# Reviewing minibinder substitutions against a bacterial MoaD/ThiS family protein

Target, a bacterial MoaD/ThiS family protein: MKCTIVVELKLFMFLKKHLPKTAAEGKVQLEFEKGATVKDLLSRMGIPVEDDNIIVINGIAYKQNDTTNALELNDGDTIAIFPPIAGGSRLLPDLRR

Starting minibinder, 85 residues: QNLDESDKQMAFRALAEEKGEPKDVTIYFFLDDDKLYIILSFGDQFMFVEEADKNKVDDKKLKKFFEKLGIDAEEILKEIKKFLQ

Co-folded model of the target and the binder:
Amino acid sequence: MKCTIVVELKLFMFLKKHLPKTAAEGKVQLEFEKGATVKDLLSRMGIPVEDDNIIVINGIAYKQNDTTNALELNDGDTIAIFPPIAGGSRLLPDLRR
Amino acid sequence: QNLDESDKQMAFRALAEEKGEPKDVTIYFFLDDDKLYIILSFGDQFMFVEEADKNKVDDKKLKKFFEKLGIDAEEILKEIKKFLQ
């Protein structure tokens, strides 16, 4: 049964709501069949595939979109997903007041 | 465990310079499990800049990086230090 891959996923901020109760440090290890994609990972976690999160794969940042969602996962991949933040202000101190 | 009280985020909007043209940039900071993550957003593109233990953040490296973008690093570094506390 070596048709599977294992990846490590870390979710940030409100995305942590998609993690199982057993997750530690915002991380889970996920097992997929070979050929699984980022889209399969998003669906497994219940993250809408049409969202525009930031997906970091092995230290490389991608916008969540159809191209990124089609990327294949590899055994040992590390994946981090950050939400798009609508936060912001100009450089301090004038906008957040 | 899904939202740790120590987890924080902040964002700054700044005007950077790329090839002599001003560009809006958003700088995202995330603190999670004592690690600092920095992501820059230029319109539809993202750049992952830094992952470091909060106790190993290199102020000189960050200052040089932001100054290359034409951004006043002193204020950002002050806010990063507060953020890491």

The site combined a hydrophobic patch (target F12, M13, I54, V56, A61, F82 and I85), flanking lysines (K10, K16 and K63) and a C-terminal tail carrying L92. The binder met it mainly with a four-stranded sheet.

All structures and outcomes here were computed, and none was confirmed by experiment. Each candidate was built on and compared with the reference, the best design up to that point. Substitutions always refer to the binder.

## 1. Q1N/R13T/D32I

Following Q1N/R13T/D32I, predicted binding was far weaker, and the binder could not be placed reliably. D32, on strand 2, had formed salt bridges with target K10 and K16 and lain against target F12. Isoleucine cannot pair with lysine, which made it a plausible culprit. However, R13 had also grazed target G88 and S89, so the blame could not be assigned. Q1 had made no lasting contact.

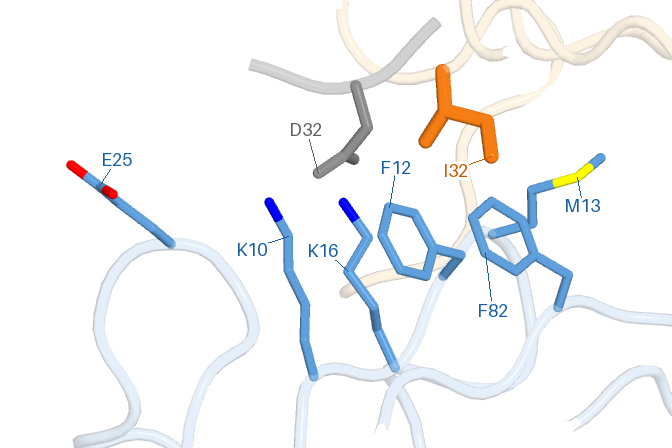
D32I beside target K10, F12 and K16, with the old side chain gray, the new one orange and target residues blue. Only one of the repeated predictions is pictured each time, with dashes for its possible hydrogen bonds; the text follows the consensus of the predictions, so the two can differ.

## 2. A11R/F12A/E79Q

Versus the reference, A11R/F12A/E79Q was predicted to bind worse. On strand 1, R11 still met target I85 and A12 still met target L92, while Q79 on helix 2 drew back from that leucine. The binder moved, and D33 replaced D7 as a partner of target K16. Thinner hydrophobic cover for L92 may have contributed.

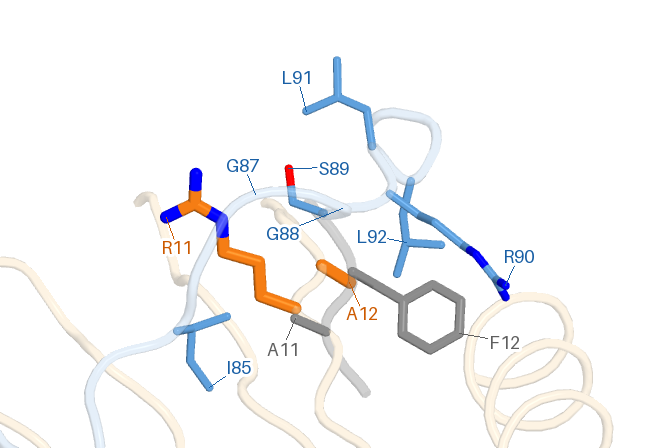
A11R and F12A near target I85 and L92.

## 3. K8R/E79D

K8R/E79D against the reference: about equivalent in predicted binding. Both substitutions preserved charge. Position 8 only brushed target M13 with either side chain, and the shorter D79 gave up most of the contact with target L92. That helix contact therefore seemed to matter little, and the reference stayed.

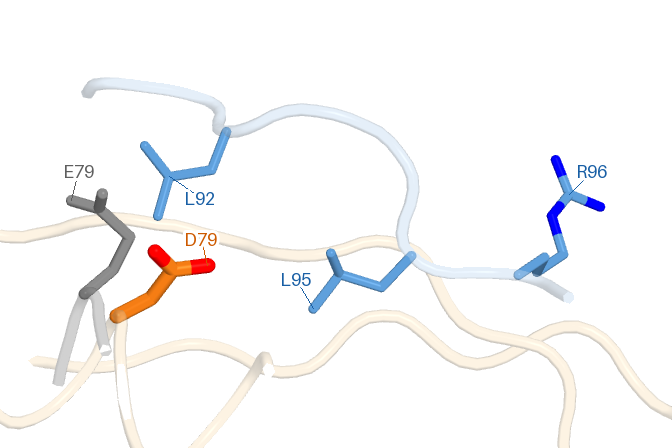
E79D with target L92, L95 and R96.

## 4. D7E

Following D7E, the binder was expected to hold the target about as strongly as before. The longer acid on strand 1 kept the salt bridge to target K16 and also reached target M13. Either acid evidently served the lysine, and the substitution was not adopted at this step.

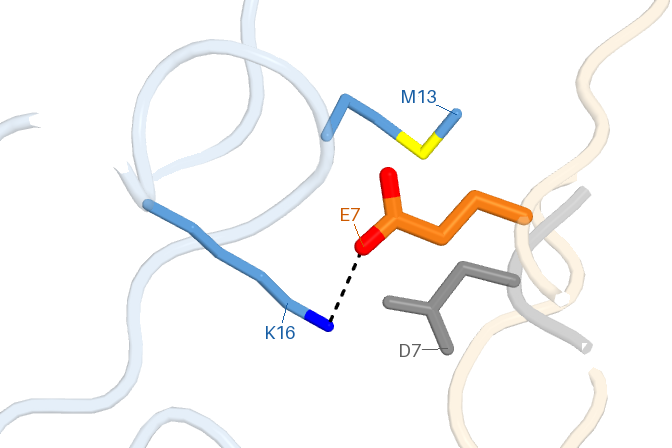
D7E with target M13 and K16.

## 5. K35E

Compared with the reference, K35E bound worse in the prediction. Neither side chain at this strand 3 position held a contact, so the effect appeared indirect. As the binder shifted, target K16 traded D7 for D33, F46 left target K63, and Q9 gained a hydrogen bond to target S89. Local contacts did not explain why the charge reversal moved it.

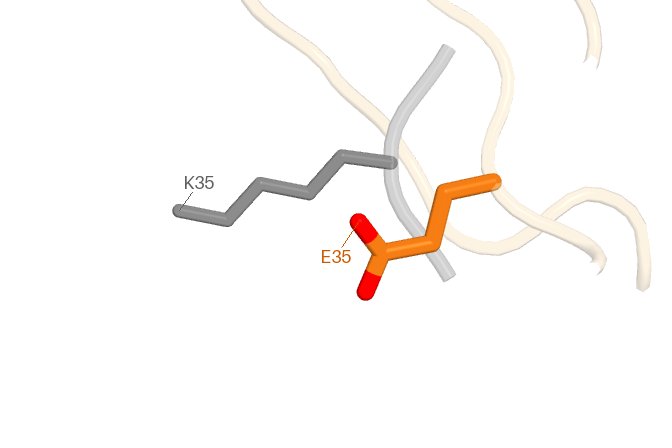
K35E, with no target residue close enough to be drawn.

## 6. N2R/I39V/I71S

N2R/I39V/I71S against the reference: weaker predicted binding. Loop positions 2 and 71 had no persistent target contact before or after. On strand 3, I39 had rested on target I54 and F82, whereas V39 merely skimmed target A61 in a shifted pose. Valine may have underfilled the patch, although the loop substitutions could have acted through the fold.

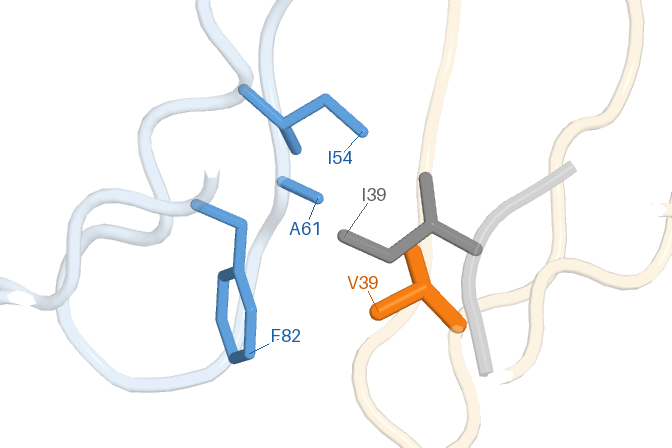
I39V facing target I54, A61 and F82.

## 7. F30Y

Following F30Y, predicted binding was stronger, and this candidate became the reference. The strand 2 ring kept its contacts with target M13, F82 and I85, and now also touched target P83 and hydrogen-bonded to its backbone. Elsewhere, D44 gained a salt bridge to target K63. Proline has no backbone NH, so the tyrosine hydroxyl presumably donated to its carbonyl, adding a polar anchor without sacrificing packing.

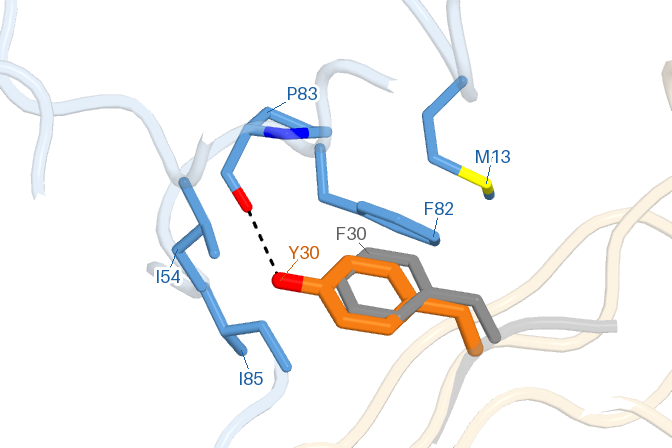
F30Y among target M13, F82, P83 and I85.

## 8. Q9A/Y28K

Versus the reference, Q9A/Y28K was predicted to bind far worse. Q9 on strand 1 and Y28 on strand 2 had both lain against target I85. A9 lost touch with the target, and K28 met target I54 and A86 but no longer I85. In the altered pose, A11 also left I85 and D7 left target M13 and K16. New contacts from V25 to the tail did not compensate, which suggested that enclosing I85 mattered.

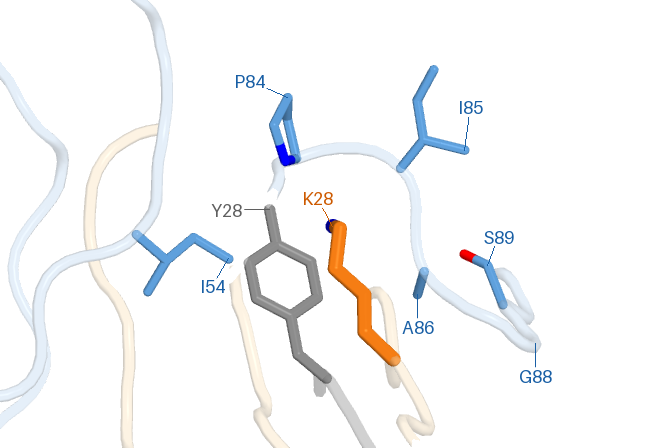
Y28K near target I54, I85 and A86.

## 9. A14L/F48I

A14L/F48I against the reference: weaker in the model. On strand 4, F48 had spanned target V56 and F82, but I48 reached only V56. L14 stayed marginal to the tail, as alanine had been. I76 picked up target L95, while D32 lost its salt bridge to target K10. Reduced cover of F82 was one possible cause, though neither substitution was tested alone.

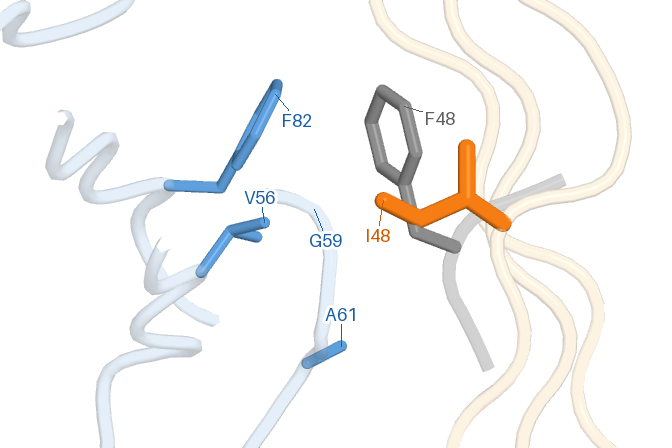
F48I with target V56, G59, A61 and F82.

## 10. E21K/S41V/I80L

Following E21K/S41V/I80L, the computed binding was weaker. None of these positions, on strand 2, strand 3 and helix 2, engaged the target steadily before or after. The binder nevertheless moved: its F12 and R13 gained contacts around target L95 and R96, and D44 parted from target K63. The contacts singled out no substitution as responsible.

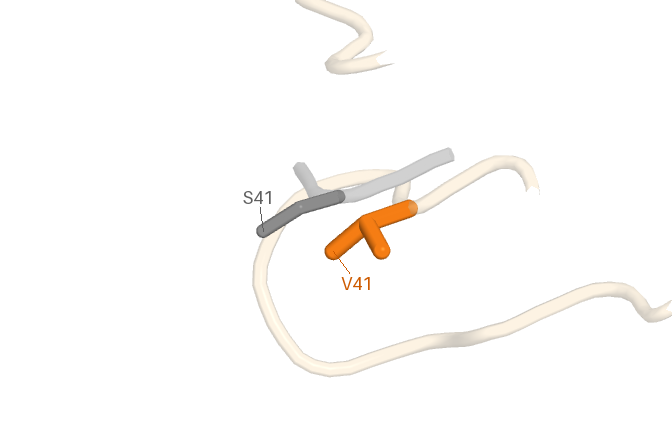
S41V, with no target residue near enough to show.

## 11. M10F

Relative to the reference, M10F was expected to bind worse. Methionine and phenylalanine on strand 1 both only grazed target I85, so the ring bought no extra packing. The salt bridges from D32 to target K10 and from D44 to target K63 disappeared, perhaps because the rigid side chain subtly disturbed the sheet.

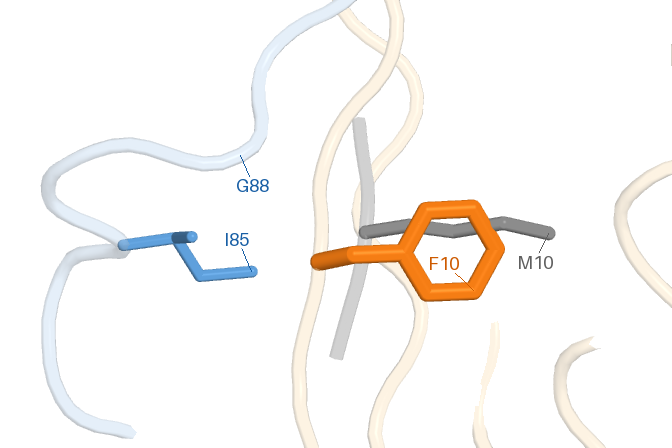
M10F near target I85 and G88.

## 12. D7E/I39F/F46V

D7E/I39F/F46V against the reference: stronger predicted binding, and all three substitutions were carried forward. F39 kept target I54 and F82 and extended to V56 and A61. On the neighbouring strand, the smaller V46 retained target I54, A61 and K63 and added Y62. E7 made the same contacts as D7.

The binder resettled, with S41 and the G43 backbone hydrogen-bonding to target K63. The D32 bridge to target K10, the D44 bridge to K63 and the packing of F48 on target V56 were lost. Since D7E alone had been neutral earlier, moving the aromatic bulk from 46 to 39 was the likelier source of the gain, though neither half was isolated.

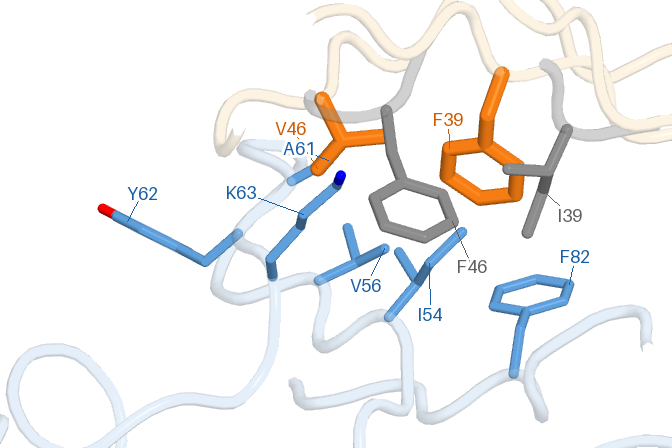
I39F and F46V against target I54, V56, A61, Y62, K63 and F82.

## 13. Y30Q/F39R/V46G

Following Y30Q/F39R/V46G, predicted binding fell sharply, and no dependable pose emerged. Together, the old side chains had covered the patch from target M13 and I85 across F82 to Y62. Glutamine removed a ring, arginine brought charge to a nonpolar surface, and glycine removed a side chain that favored the strand. Any of these could have undone the interface.

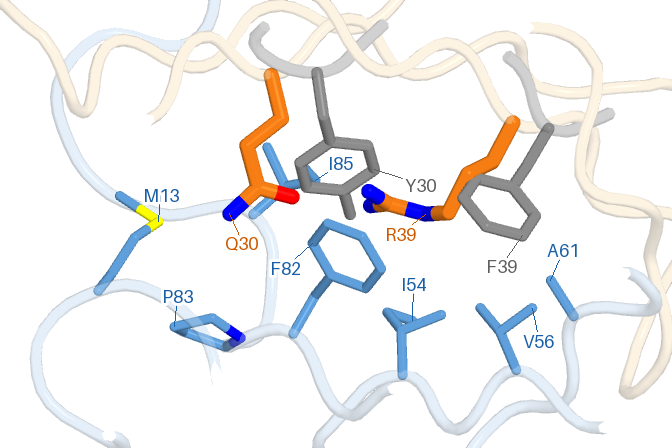
Y30Q and F39R with target M13, I54, V56, F82 and P83.

## 14. R13N

Versus the reference, R13N was predicted to bind far worse. R13 had only skimmed target L95, and N13 was similarly loose against target L92, P93 and L95. These contacts did not account for so large a loss. Asparagine is a poor strand former and may have unsettled strand 1, or the arginine's charge may have mattered.

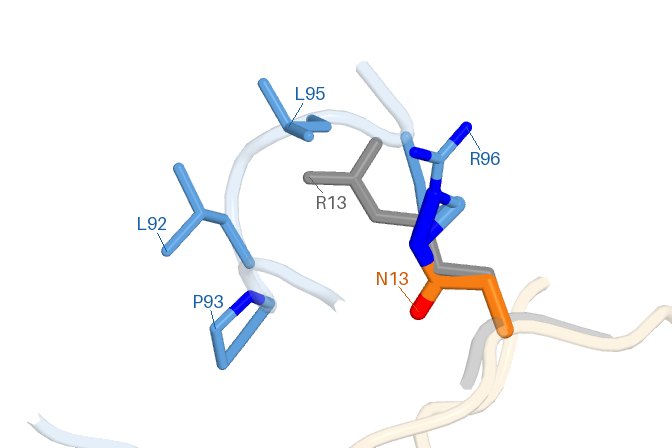
R13N beside target L92, P93, L95 and R96.

## 15. F12Q/D32E/F48L

F12Q/D32E/F48L against the reference: far weaker predicted binding. Binder F12 had rested on target P93 and L95, and Q12 lost both. E32 kept the salt bridge to target K16 and the hydrogen bond to the M13 backbone, but no longer packed on M13. Position 48 remained peripheral. The pose changed, pulling E7 off target M13 and K16 and Q9 off target I85, although D33 gained target K10. Losing the ring at 12 was a plausible but unproven cause.

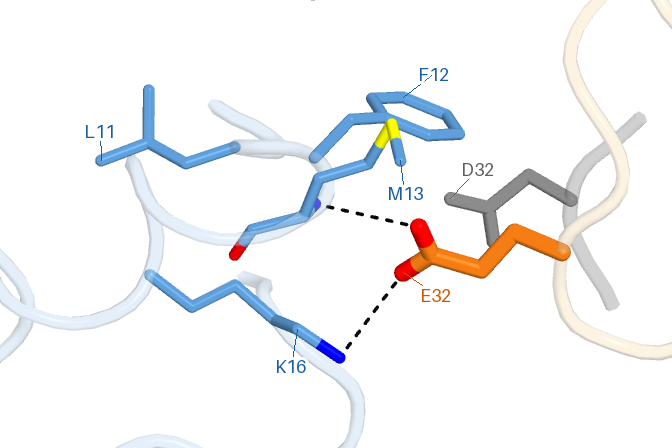
D32E with target F12, M13 and K16.

## 16. Q9R

Following Q9R, the binder was predicted to hold the target more weakly. Arginine kept target I85, added M13 and F14, and hydrogen-bonded to the backbone of target P84, while Y30 gained target I54. The richer contacts did not explain the decline. Burying a charge among nonpolar residues may have cost more than they returned.

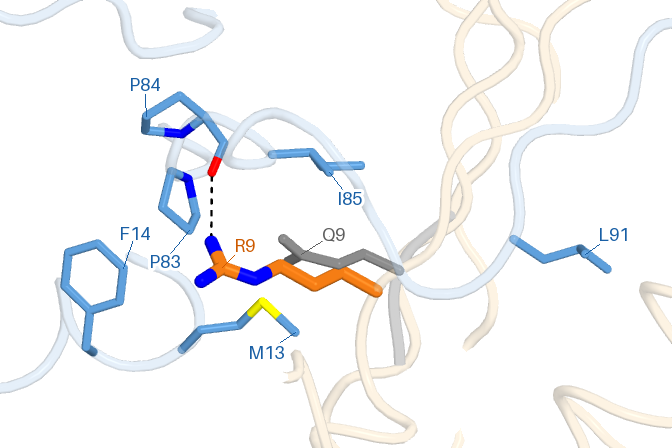
Q9R among target M13, F14, P84 and I85.

## 17. S41V/F48M

Compared with the reference, S41V/F48M was predicted to bind better, and both substitutions were kept. V41 gave up the serine's hydrogen bond to target K63 and lay loosely near I54 and K63. F48 had only brushed target V56, G59 and A61, whereas M48 settled against G59. The pose shifted, and Y30 stopped packing on target P83 but kept its hydrogen bond. Flexible methionine may have fitted this edge better beside F39, and valine may have steadied strand 3, but their effects were not separated.

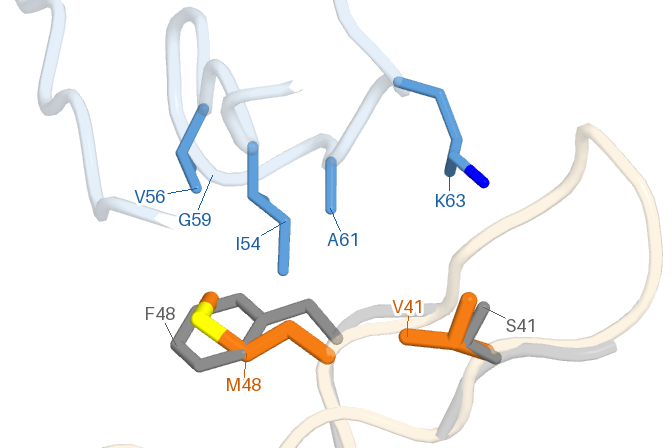
F48M and S41V near target I54, V56, G59, A61 and K63, with the old binder laid onto the new pose.

## The final design and what the target favors

The best design carried D7E/F30Y/I39F/S41V/F46V/F48M: QNLDESEKQMAFRALAEEKGEPKDVTIYFYLDDDKLYIFLVFGDQVMMVEEADKNKVDDKKLKKFFEKLGIDAEEILKEIKKFLQ

It was predicted to bind far better than the start, with a confidently modelled interface.

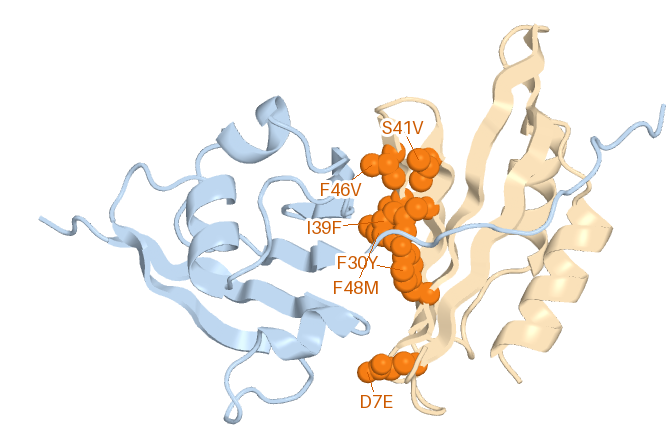
The final complex, with the target pale blue, the binder pale orange and side chains that differ from the start as orange spheres.

The predictions favored an aromatic centre on the binder's sheet. Y30 had the clearest support, covering target M13, F82 and I85 while hydrogen-bonding to the P83 backbone. F39 spanned target I54, V56, A61 and F82, and did well in combination with a small hydrophobic residue at 46 and, later, V41 and M48. Y37 covered target F12 and F82, while Q9, A11 and Y28 enclosed target I85.

At the rim, the models favored acids facing target K16: aspartate or glutamate at 7, and aspartate at 32. The salt bridge to target K10 appeared dispensable. Contacts with the target's tail varied between poses and were a less certain guide. In the final model, binder F12 and helix 2 packed on target L91, and the backbones of A11 and R13 paired with the tail.

The predictions argued against stripping the rings at 12, 28, 30 or 39, although those losses all came with other substitutions. Tested singly, arginine at 9, phenylalanine at 10, asparagine at 13 and glutamate at 35 were all disfavored, so neither extra contacts nor a position outside the core interface made a substitution safe.